The binder covered a patch of an SH3b domain-containing protein where a short helix, bearing a tryptophan and an isoleucine beside a glutamate, lay near strand residues and the tail of the chain. Nonpolar surface, charged side chains and open backbone were all within reach.

Target sequence: MNRKLRRTLASAACALALAAGTLLGTAATAHADGHGSGWYGVWAANVNIRTGGEWCQIAPSVDRCPNVQAQVGAPRAVFVYCQVEGDQVVGGNPYWVWVATTDNTRGYMASYYLNNRTDWIDGLPLC

Starting binder, a helical miniprotein of 64 residues: SRRMFREAARRLHRVEETGEASDDDERALEDFLEEFAGSTLMAVVALQRLVREWLEEYRRSRGR

In silico complex, binder last:
């Protein structure tokens, strides 16, 4: 059986495929796009991370969530915990996400600014 | 469910803003509390707190 020859050829093909995949693997569809809690990129600049009272918590908007706790922007990411329908639609997306920055500042932001293709994120719980 | 949460939130906001409410509103908000009993979700807990406060005042206004 020629296992050594087949392993050598498979290794070489694998290395070439990985190199090509690496160059193309930075395409936008590689991460938790539309699936669950986790780290999501932010594509816009100066996105406010907001807090407020109970109505902010229930259904966020700029008016209900007046307290800006942080700003984030590309190429930064946020950890997304959960989602809820906001009182304000941003960029045609009715949903807002509860997030943490890398320095553990927490609040709501509009889901529109996440690097994610869907409005509602499958597998992400209700806040 | 997500729909029941959203409907309860919209209903409470309306009755607070208008000051107009009926026993149908009371029943719907009671149904929300029953459906989400024991939830620890941040948005649900906030809505439950506001709904309980409203229900207490509504019942008092009706002599109950």
């Amino acid at each position: 059986m020629n296992r050594k020859l087949r392993r050598t050829l498979a290794s070489a093909a694998c290395a070439l495929a990985l190199a090509a995949g690496t160059l193309l693997g930075t395409a936008a569809t590689a991460h938790a796009d539309g699936h669950g809690s986790g780290w999501y990129g932010v594509w816009a600049a100066n996105v406010n991370i907001r807090t407020g009272g109970e109505w902010c918590q229930i259904a966020p908007s700029v008016d209900r969530c007046p307290n800006v706790q942080a700003q984030v922007g590309a190429p930064r990411a946020v950890f997304v915990y959960c989602q809820v329908e906001g009182d304000q639609v941003v960029g045609g997306n009715p949903y807002w996400v509860w997030v943490a920055t890398t320095d553990n500042t927490r609040g709501y932001m509009a889901s529109y600014y996440l690097n994610n293709r869907t409005d509602w994120i499958d597998g992400l719980p209700l806040c | 469910s997500r729909r029941m949460f959203r409907e309860a939130a919209r209903r409470l906001h309306r009755v607070e803003e208008t000051g107009e409410a009926s026993d149908d509103d009371e029943r719907a908000l009671e149904d929300f509390l029953e459906e989400f009993a024991g939830s620890t979700l941040m948005a649900v807990v906030a809505l439950q707190r506001l709904v309980r406060e409203w229900l207490e005042e509504y019942r008092r206004s009706r002599g109950r």

Every structure and every verdict on binding came from computation, not measurement.

In the binder's first helix, F5 lay against target I58 and L126, and L12 and H13 against target W55, while R6 and R10 formed salt bridges with target E85. In its third helix, M42 and A43 made backbone hydrogen bonds with the target's last residue, C127. Binder A46, L47 and L50 covered the target helix, and binder R49 paired with target E54. Each variant was made from the working design, the best one so far, and compared with it.

The M42F/A43Y variant was predicted to bind far less strongly than the starting design. At the head of the third helix, binder M42 had rested against target Q57, W98 and Y108, and binder A43 against target C127. The variant could not be placed reliably. Rigid rings may have crowded the backbone pairing, though neither edit was tested alone.

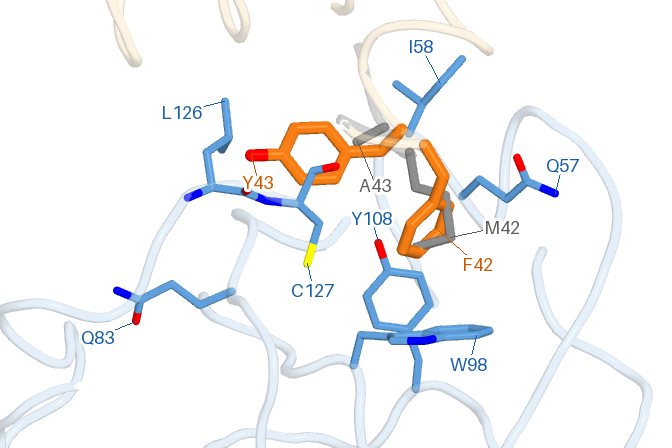
M42F/A43Y laid onto the earlier pose near target Q57, W98, Y108 and C127, with old side chains gray, new ones orange and target residues blue. In every panel, a dashed line is a polar contact in that particular model; the text counts only contacts that most of the models share.

Variant L41Y was predicted to roughly preserve affinity. In the binder loop before the third helix, leucine had only grazed target L126 and C127, whereas tyrosine lay against P125 and C127. Binder M42 lost contact with target Q57, and binder L50 with target I58, perhaps cancelling any benefit. Leucine was kept.

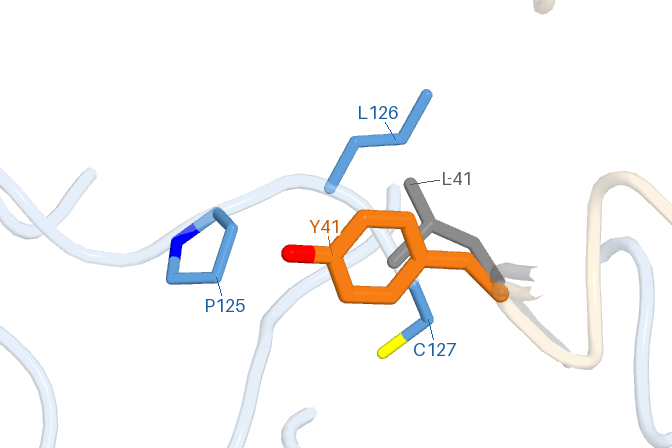
L41Y beside target P125, L126 and C127, with the old binder laid onto the new pose.

V44F in the binder was expected to lower affinity for the target. The valine, early in the third helix, had just brushed target L126 and C127, and with phenylalanine no dependable arrangement emerged. More nonpolar bulk apparently did not suit this edge of the interface, and the edit was dropped.

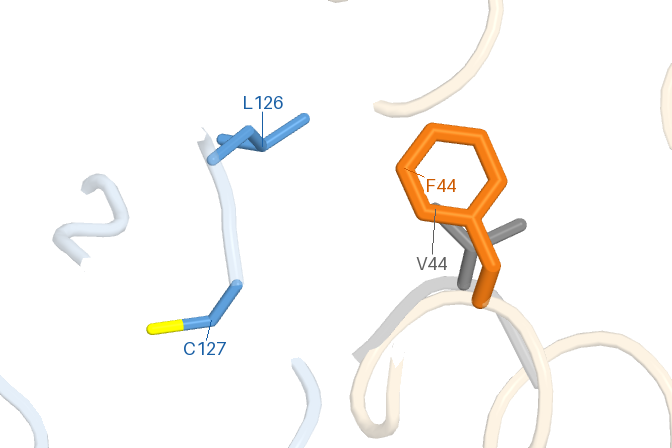
V44F near target L126 and C127.

Carrying V44D, the binder was predicted to attach far more firmly, and this variant became the working design. The aspartate itself made no lasting target contact, but the interface shifted. Binder L41 and M42 settled against target C127, and binder R2 moved from target W120 to L126. Binder F5 left target L126, and binder R10 lost its salt bridge to target E85. A negative charge often stabilizes the first turn of a helix, so aspartate may have steadied the segment that met the target's tail, as neither valine nor phenylalanine could.

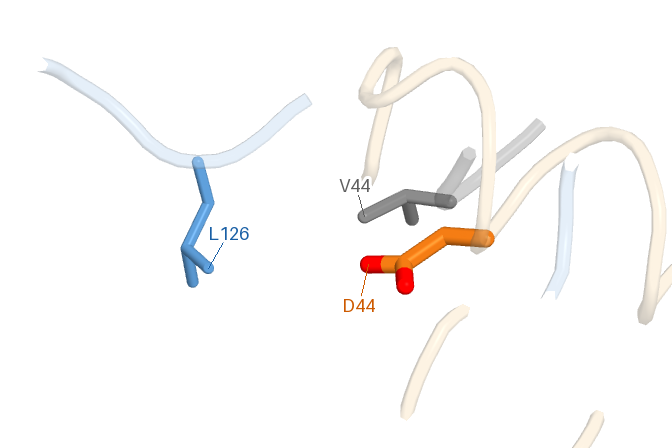
V44D near target L126.

Variant L41I brought a large predicted loss of affinity and was discarded. Isoleucine in the binder loop met target L126 and C127 as leucine had, while binder R49 lost its close packing with target E54. These contacts hardly explained so large a loss. Branching next to the backbone, absent from both leucine and tyrosine, may have strained the loop.

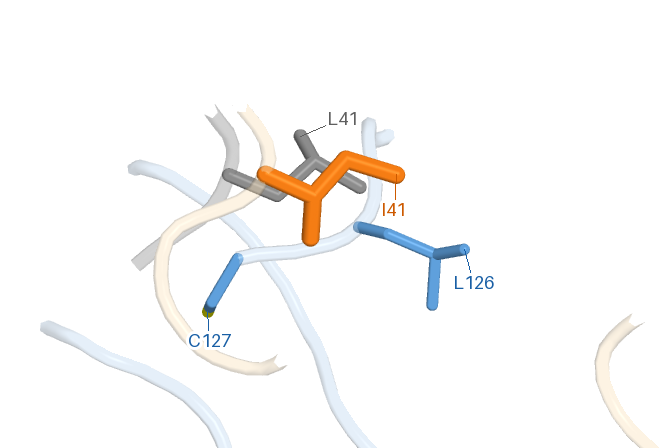
L41I against target L126 and C127.

For R2M/R49E, the computed binding outlook was strongly negative. Binder R2 had leaned on target L126, and binder R49 had formed a salt bridge with target E54. The variant found no convincing position. Setting one glutamate opposite another was a plausible cause, but its effect could not be separated from that of R2M, and both arginines stayed.

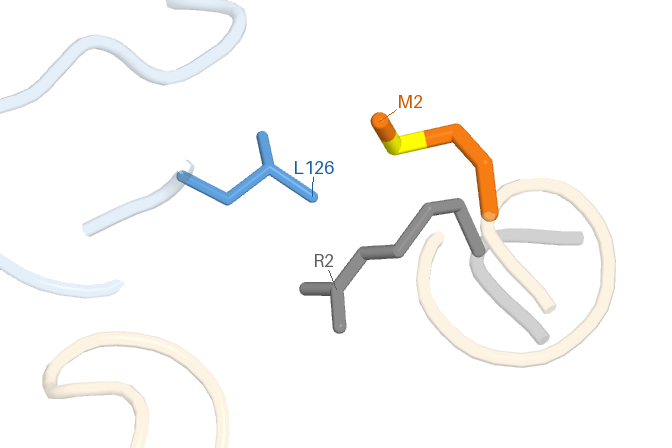
The R2M edit beside target L126.

The A28L/A43S variant was predicted to bind more strongly, and both edits joined V44D in the working design. Binder position 28, in the second helix, had no persistent target contact before or after, and binder S43 kept the backbone hydrogen bond to target C127. The contacts thus left the gain unexplained. Leucine might have improved the binder's own packing, or serine might have suited the start of the third helix.

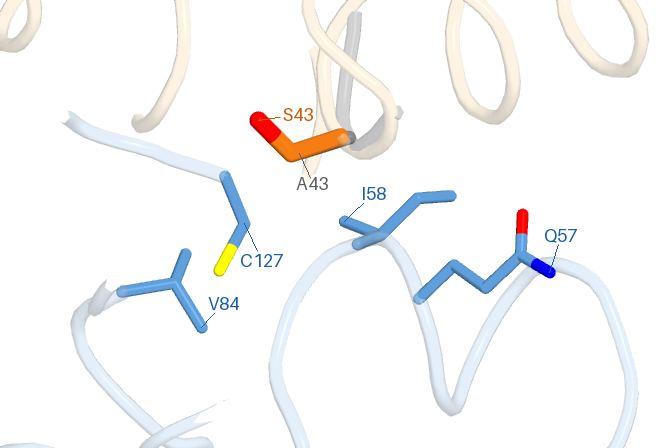
The A43S edit among target Q57, I58, V84 and C127.

Variant L12W was classed by the prediction as sharply affinity-lowering and was set aside. Leucine in the binder's first helix had fitted against target W55, and with tryptophan the complex was uncertain. Although aromatic rings can stack, there was probably too little room here for another indole.

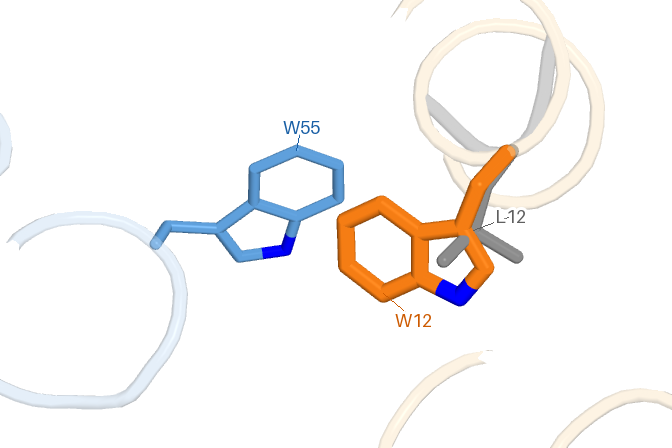
L12W laid onto the earlier pose beside target W55.

R6M in the binder was expected to lower affinity greatly. The first-helix arginine had formed a salt bridge with target E85, whereas methionine held no stable contact with the target. A long but uncharged side chain seemed a poor substitute opposite a carboxylate, and arginine was retained.

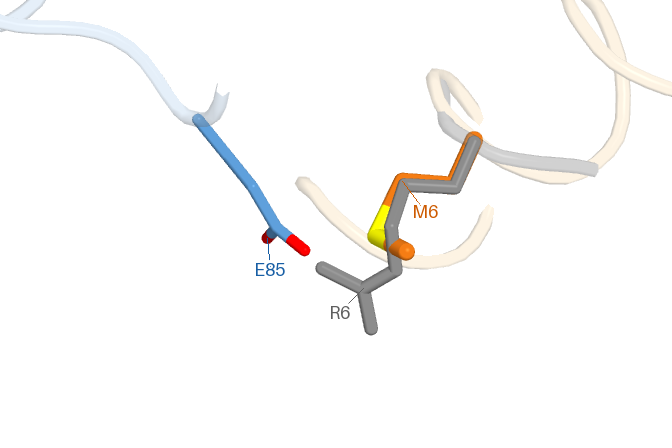
R6M near target E85.

Carrying R6Y/M42V, the binder was modelled as attaching far less firmly. Binder Y6 touched and hydrogen-bonded to target E85, but the salt bridge was gone. Binder V42 kept the backbone bond to target C127, yet met target Q57 where methionine had nestled against W98 and C127. The lost charge, the shorter reach or both could have been responsible, and neither edit was kept.

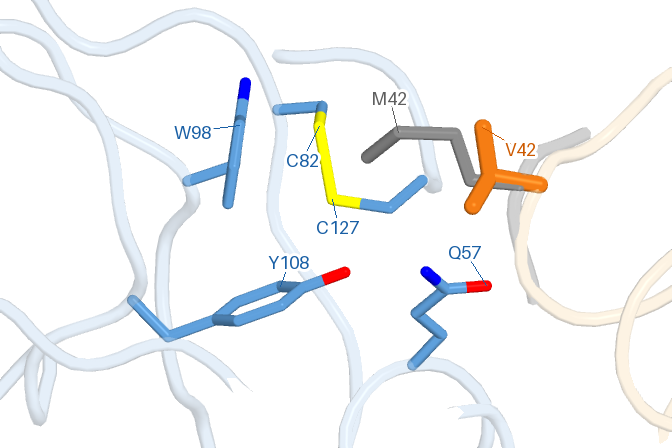
The M42V edit among target Q57, W98, Y108 and C127.

Variant A9W/A46Q gave a steep fall in predicted affinity. Binder A9, in the first helix, had skimmed target W55 and I58, while binder A46, in the third, sat against target E54 and I58. No trustworthy complex was obtained. Either larger side chain might have held the helices away from the target, and both alanines remained.

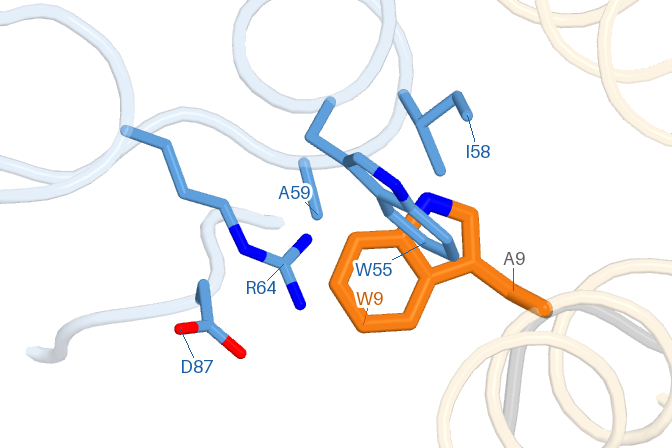
The A9W edit laid onto the earlier pose near target W55, I58 and R64.

For L50A, the predicted binding outlook was much poorer. This leucine in the binder's third helix had covered target E54 and W55, and without it the binder's placement became doubtful. Alanine was presumably too short to shield the tryptophan's nonpolar surface, and the edit was rejected.

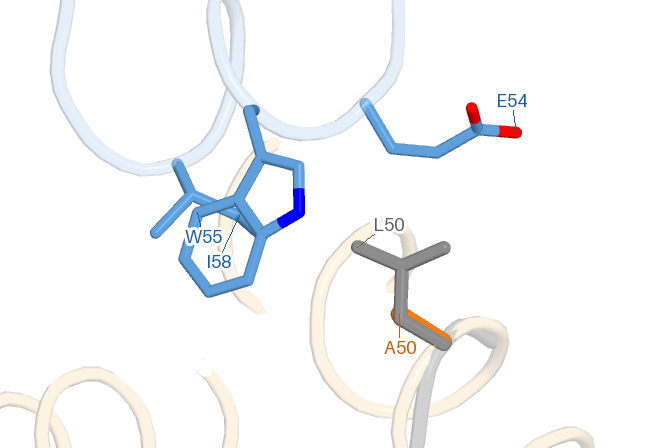
L50A laid onto the earlier pose near target E54, W55 and I58.

The A46S variant was computed to bind far less strongly and was not adopted. Serine kept the alanine's contacts with target E54 and I58 and even added a hydrogen bond to E54. The contacts alone did not account for the loss, but stripping water from a hydroxyl in so snug a site may have cost more than the new bond returned.

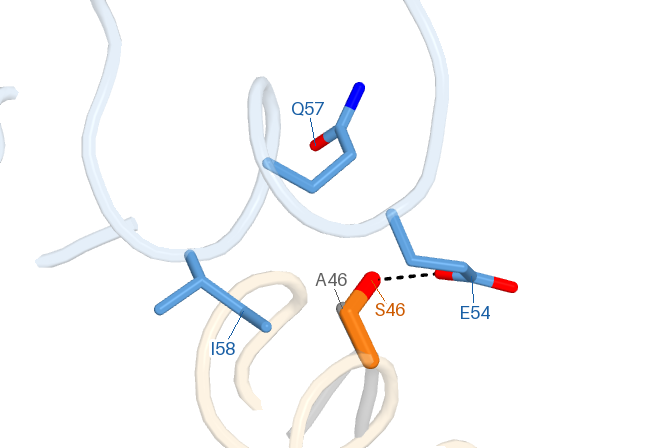
A46S against target E54, Q57 and I58.

Variant A9Q/L47F was predicted to be strongly affinity-lowering. Binder L47, in the third helix, had pressed on target I58, with binder A9 at the fringe of target W55 and I58. The variant had no well-defined position. Both edits added volume around the same isoleucine, suggesting crowding by one or both, and neither was carried forward.

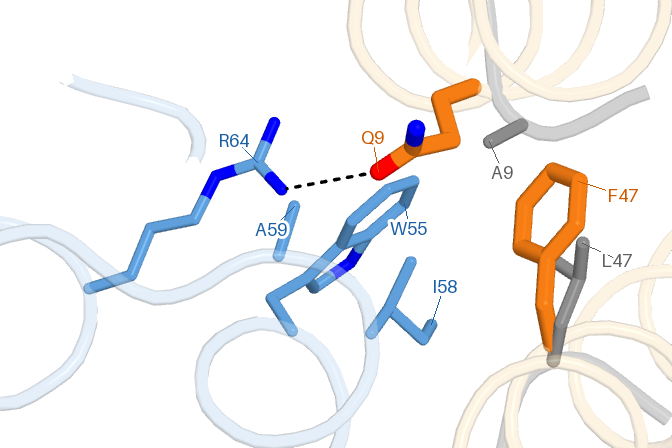
A9Q/L47F near target W55, I58, A59 and R64.

L12W/A46W in the binder was expected to reduce affinity severely and was discarded. Binder L12 had met target W55, and binder A46 target E54 and I58, but the new contacts could not be established. Since L12W alone had already caused a large predicted loss, the result said little about tryptophan at position 46.

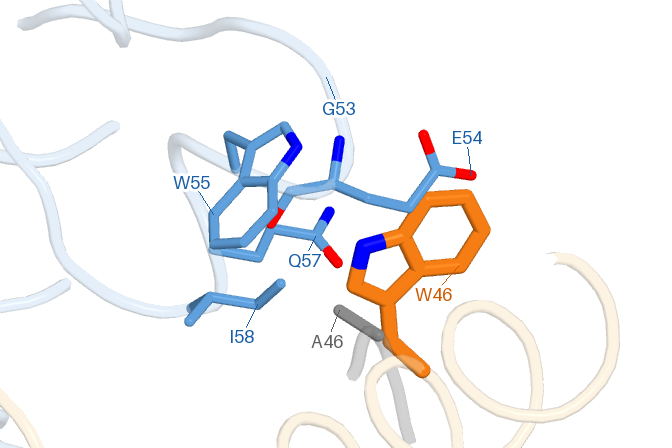
The A46W edit laid onto the earlier pose near target E54, W55, Q57 and I58.

Carrying L47Y, the binder was predicted to hold the target far less firmly. Leucine had offered target I58 an aliphatic partner, and tyrosine left the docking unresolved. Its rigid ring, its hydroxyl or both probably fitted this nonpolar contact poorly, and leucine stayed.

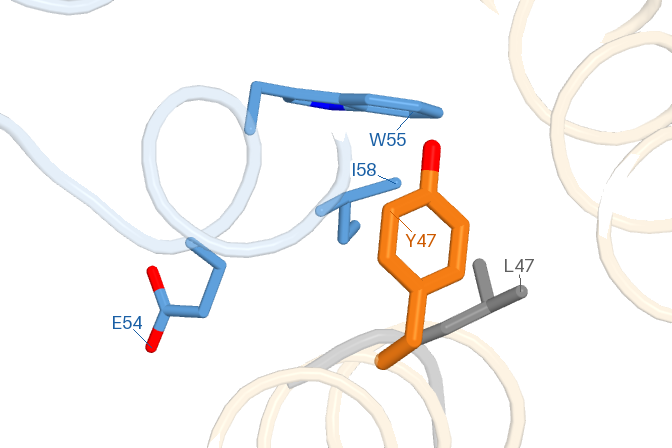
L47Y laid onto the earlier pose near target E54, W55 and I58.

Variant F5V/E16I came out about level in predicted affinity and was not taken up. In the binder's first helix, valine lost the contact that F5 had made with target I58, while position 16 only brushed target W55 before and after. Either the phenylalanine contributed little or the isoleucine made up for its removal.

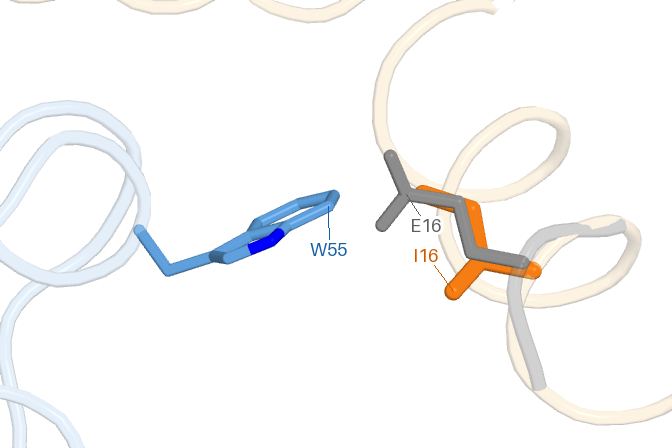
The E16I edit near target W55.

For M42R/A46R, the modelled binding outlook was very unfavorable. Binder M42 had lain against target W98 and C127, and binder A46 against target E54 and I58. The variant yielded no credible complex. Long, charged side chains were probably hard to bury, even near a glutamate, although the two edits could not be judged separately. The working design was unchanged.

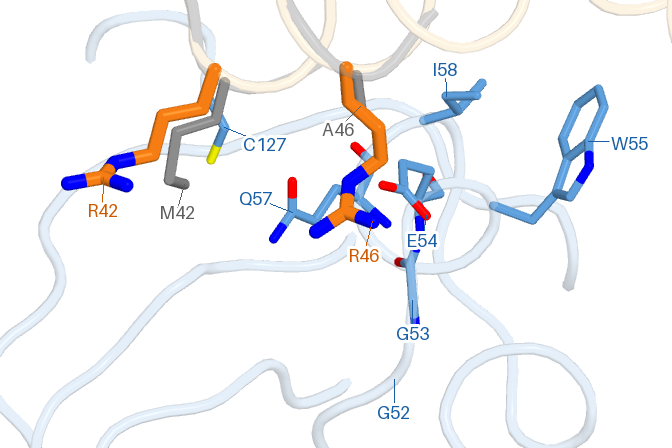
M42R/A46R laid onto the earlier pose near target E54, Q57, I58 and C127.

The V45A/E53R variant was predicted to bind more strongly and became the working design. Both edits lay in the binder's third helix. Position 45 had no regular target contact in either form, while R53 lightly touched target E54, which the glutamate had not. Binder A46 also gained contact with target Q57. A positive charge near target E54 may have helped, as may alanine's greater preference for helices, but neither edit was isolated.

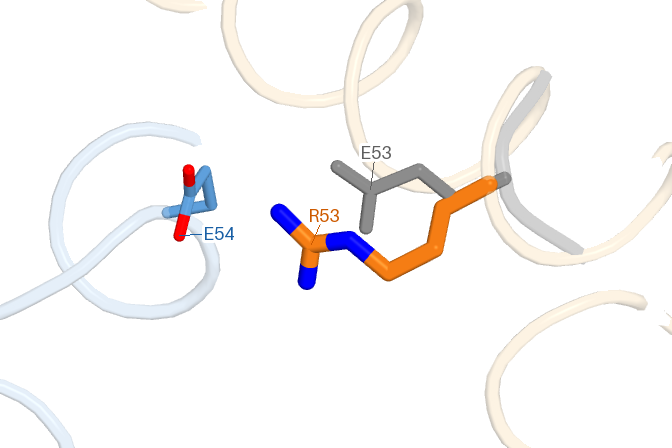
The E53R edit near target E54.

The best design overall carried A28L/A43S/V44D/V45A/E53R. Its interface was modelled with confidence, and its predicted binding was far better than that of the starting design.

Final sequence: SRRMFREAARRLHRVEETGEASDDDERLLEDFLEEFAGSTLMSDAALQRLVRRWLEEYRRSRGR

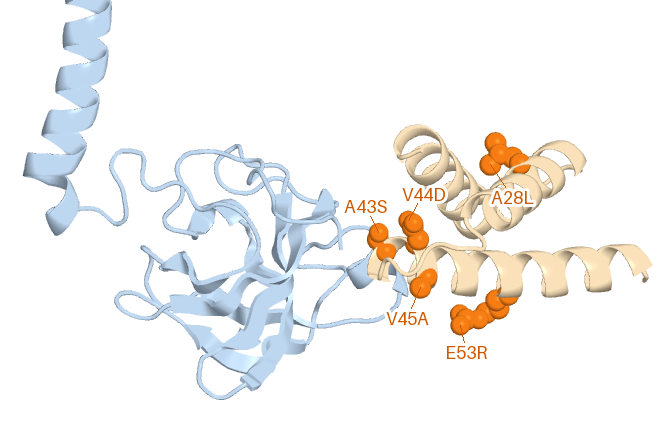
The final complex, with the target pale blue, the binder pale orange and the side chains that differ from the start as orange spheres.

The predictions favored a binder that met the target's tail with its backbone and the target's helix with closely fitted nonpolar side chains. At the tail, binder M42 and S43 hydrogen-bonded to the backbone of target C127, the flexible methionine reached target W98, and binder L41 lay along target L126 and C127. Over target E54, W55 and I58, the preference was for alanine at binder position 46 and leucine at 12, 47 and 50. Arginine appeared to suit the acidic residues, with binder R49 and R53 near target E54. It was also favored at binder position 6, although its salt bridge to target E85 was not among the final contacts.

The predictions argued against aromatic bulk at binder positions 12, 44 and 47, a hydroxyl at 46, isoleucine at 41, a shortened side chain at 50 and loss of charge at 6. Paired edits cast less certain doubt on enlarging binder A9, replacing M42 or reversing the charge of R49. What they favored was an intact nonpolar center with adjustments around it, most clearly an aspartate at binder position 44, near the start of the helix that met the target's tail.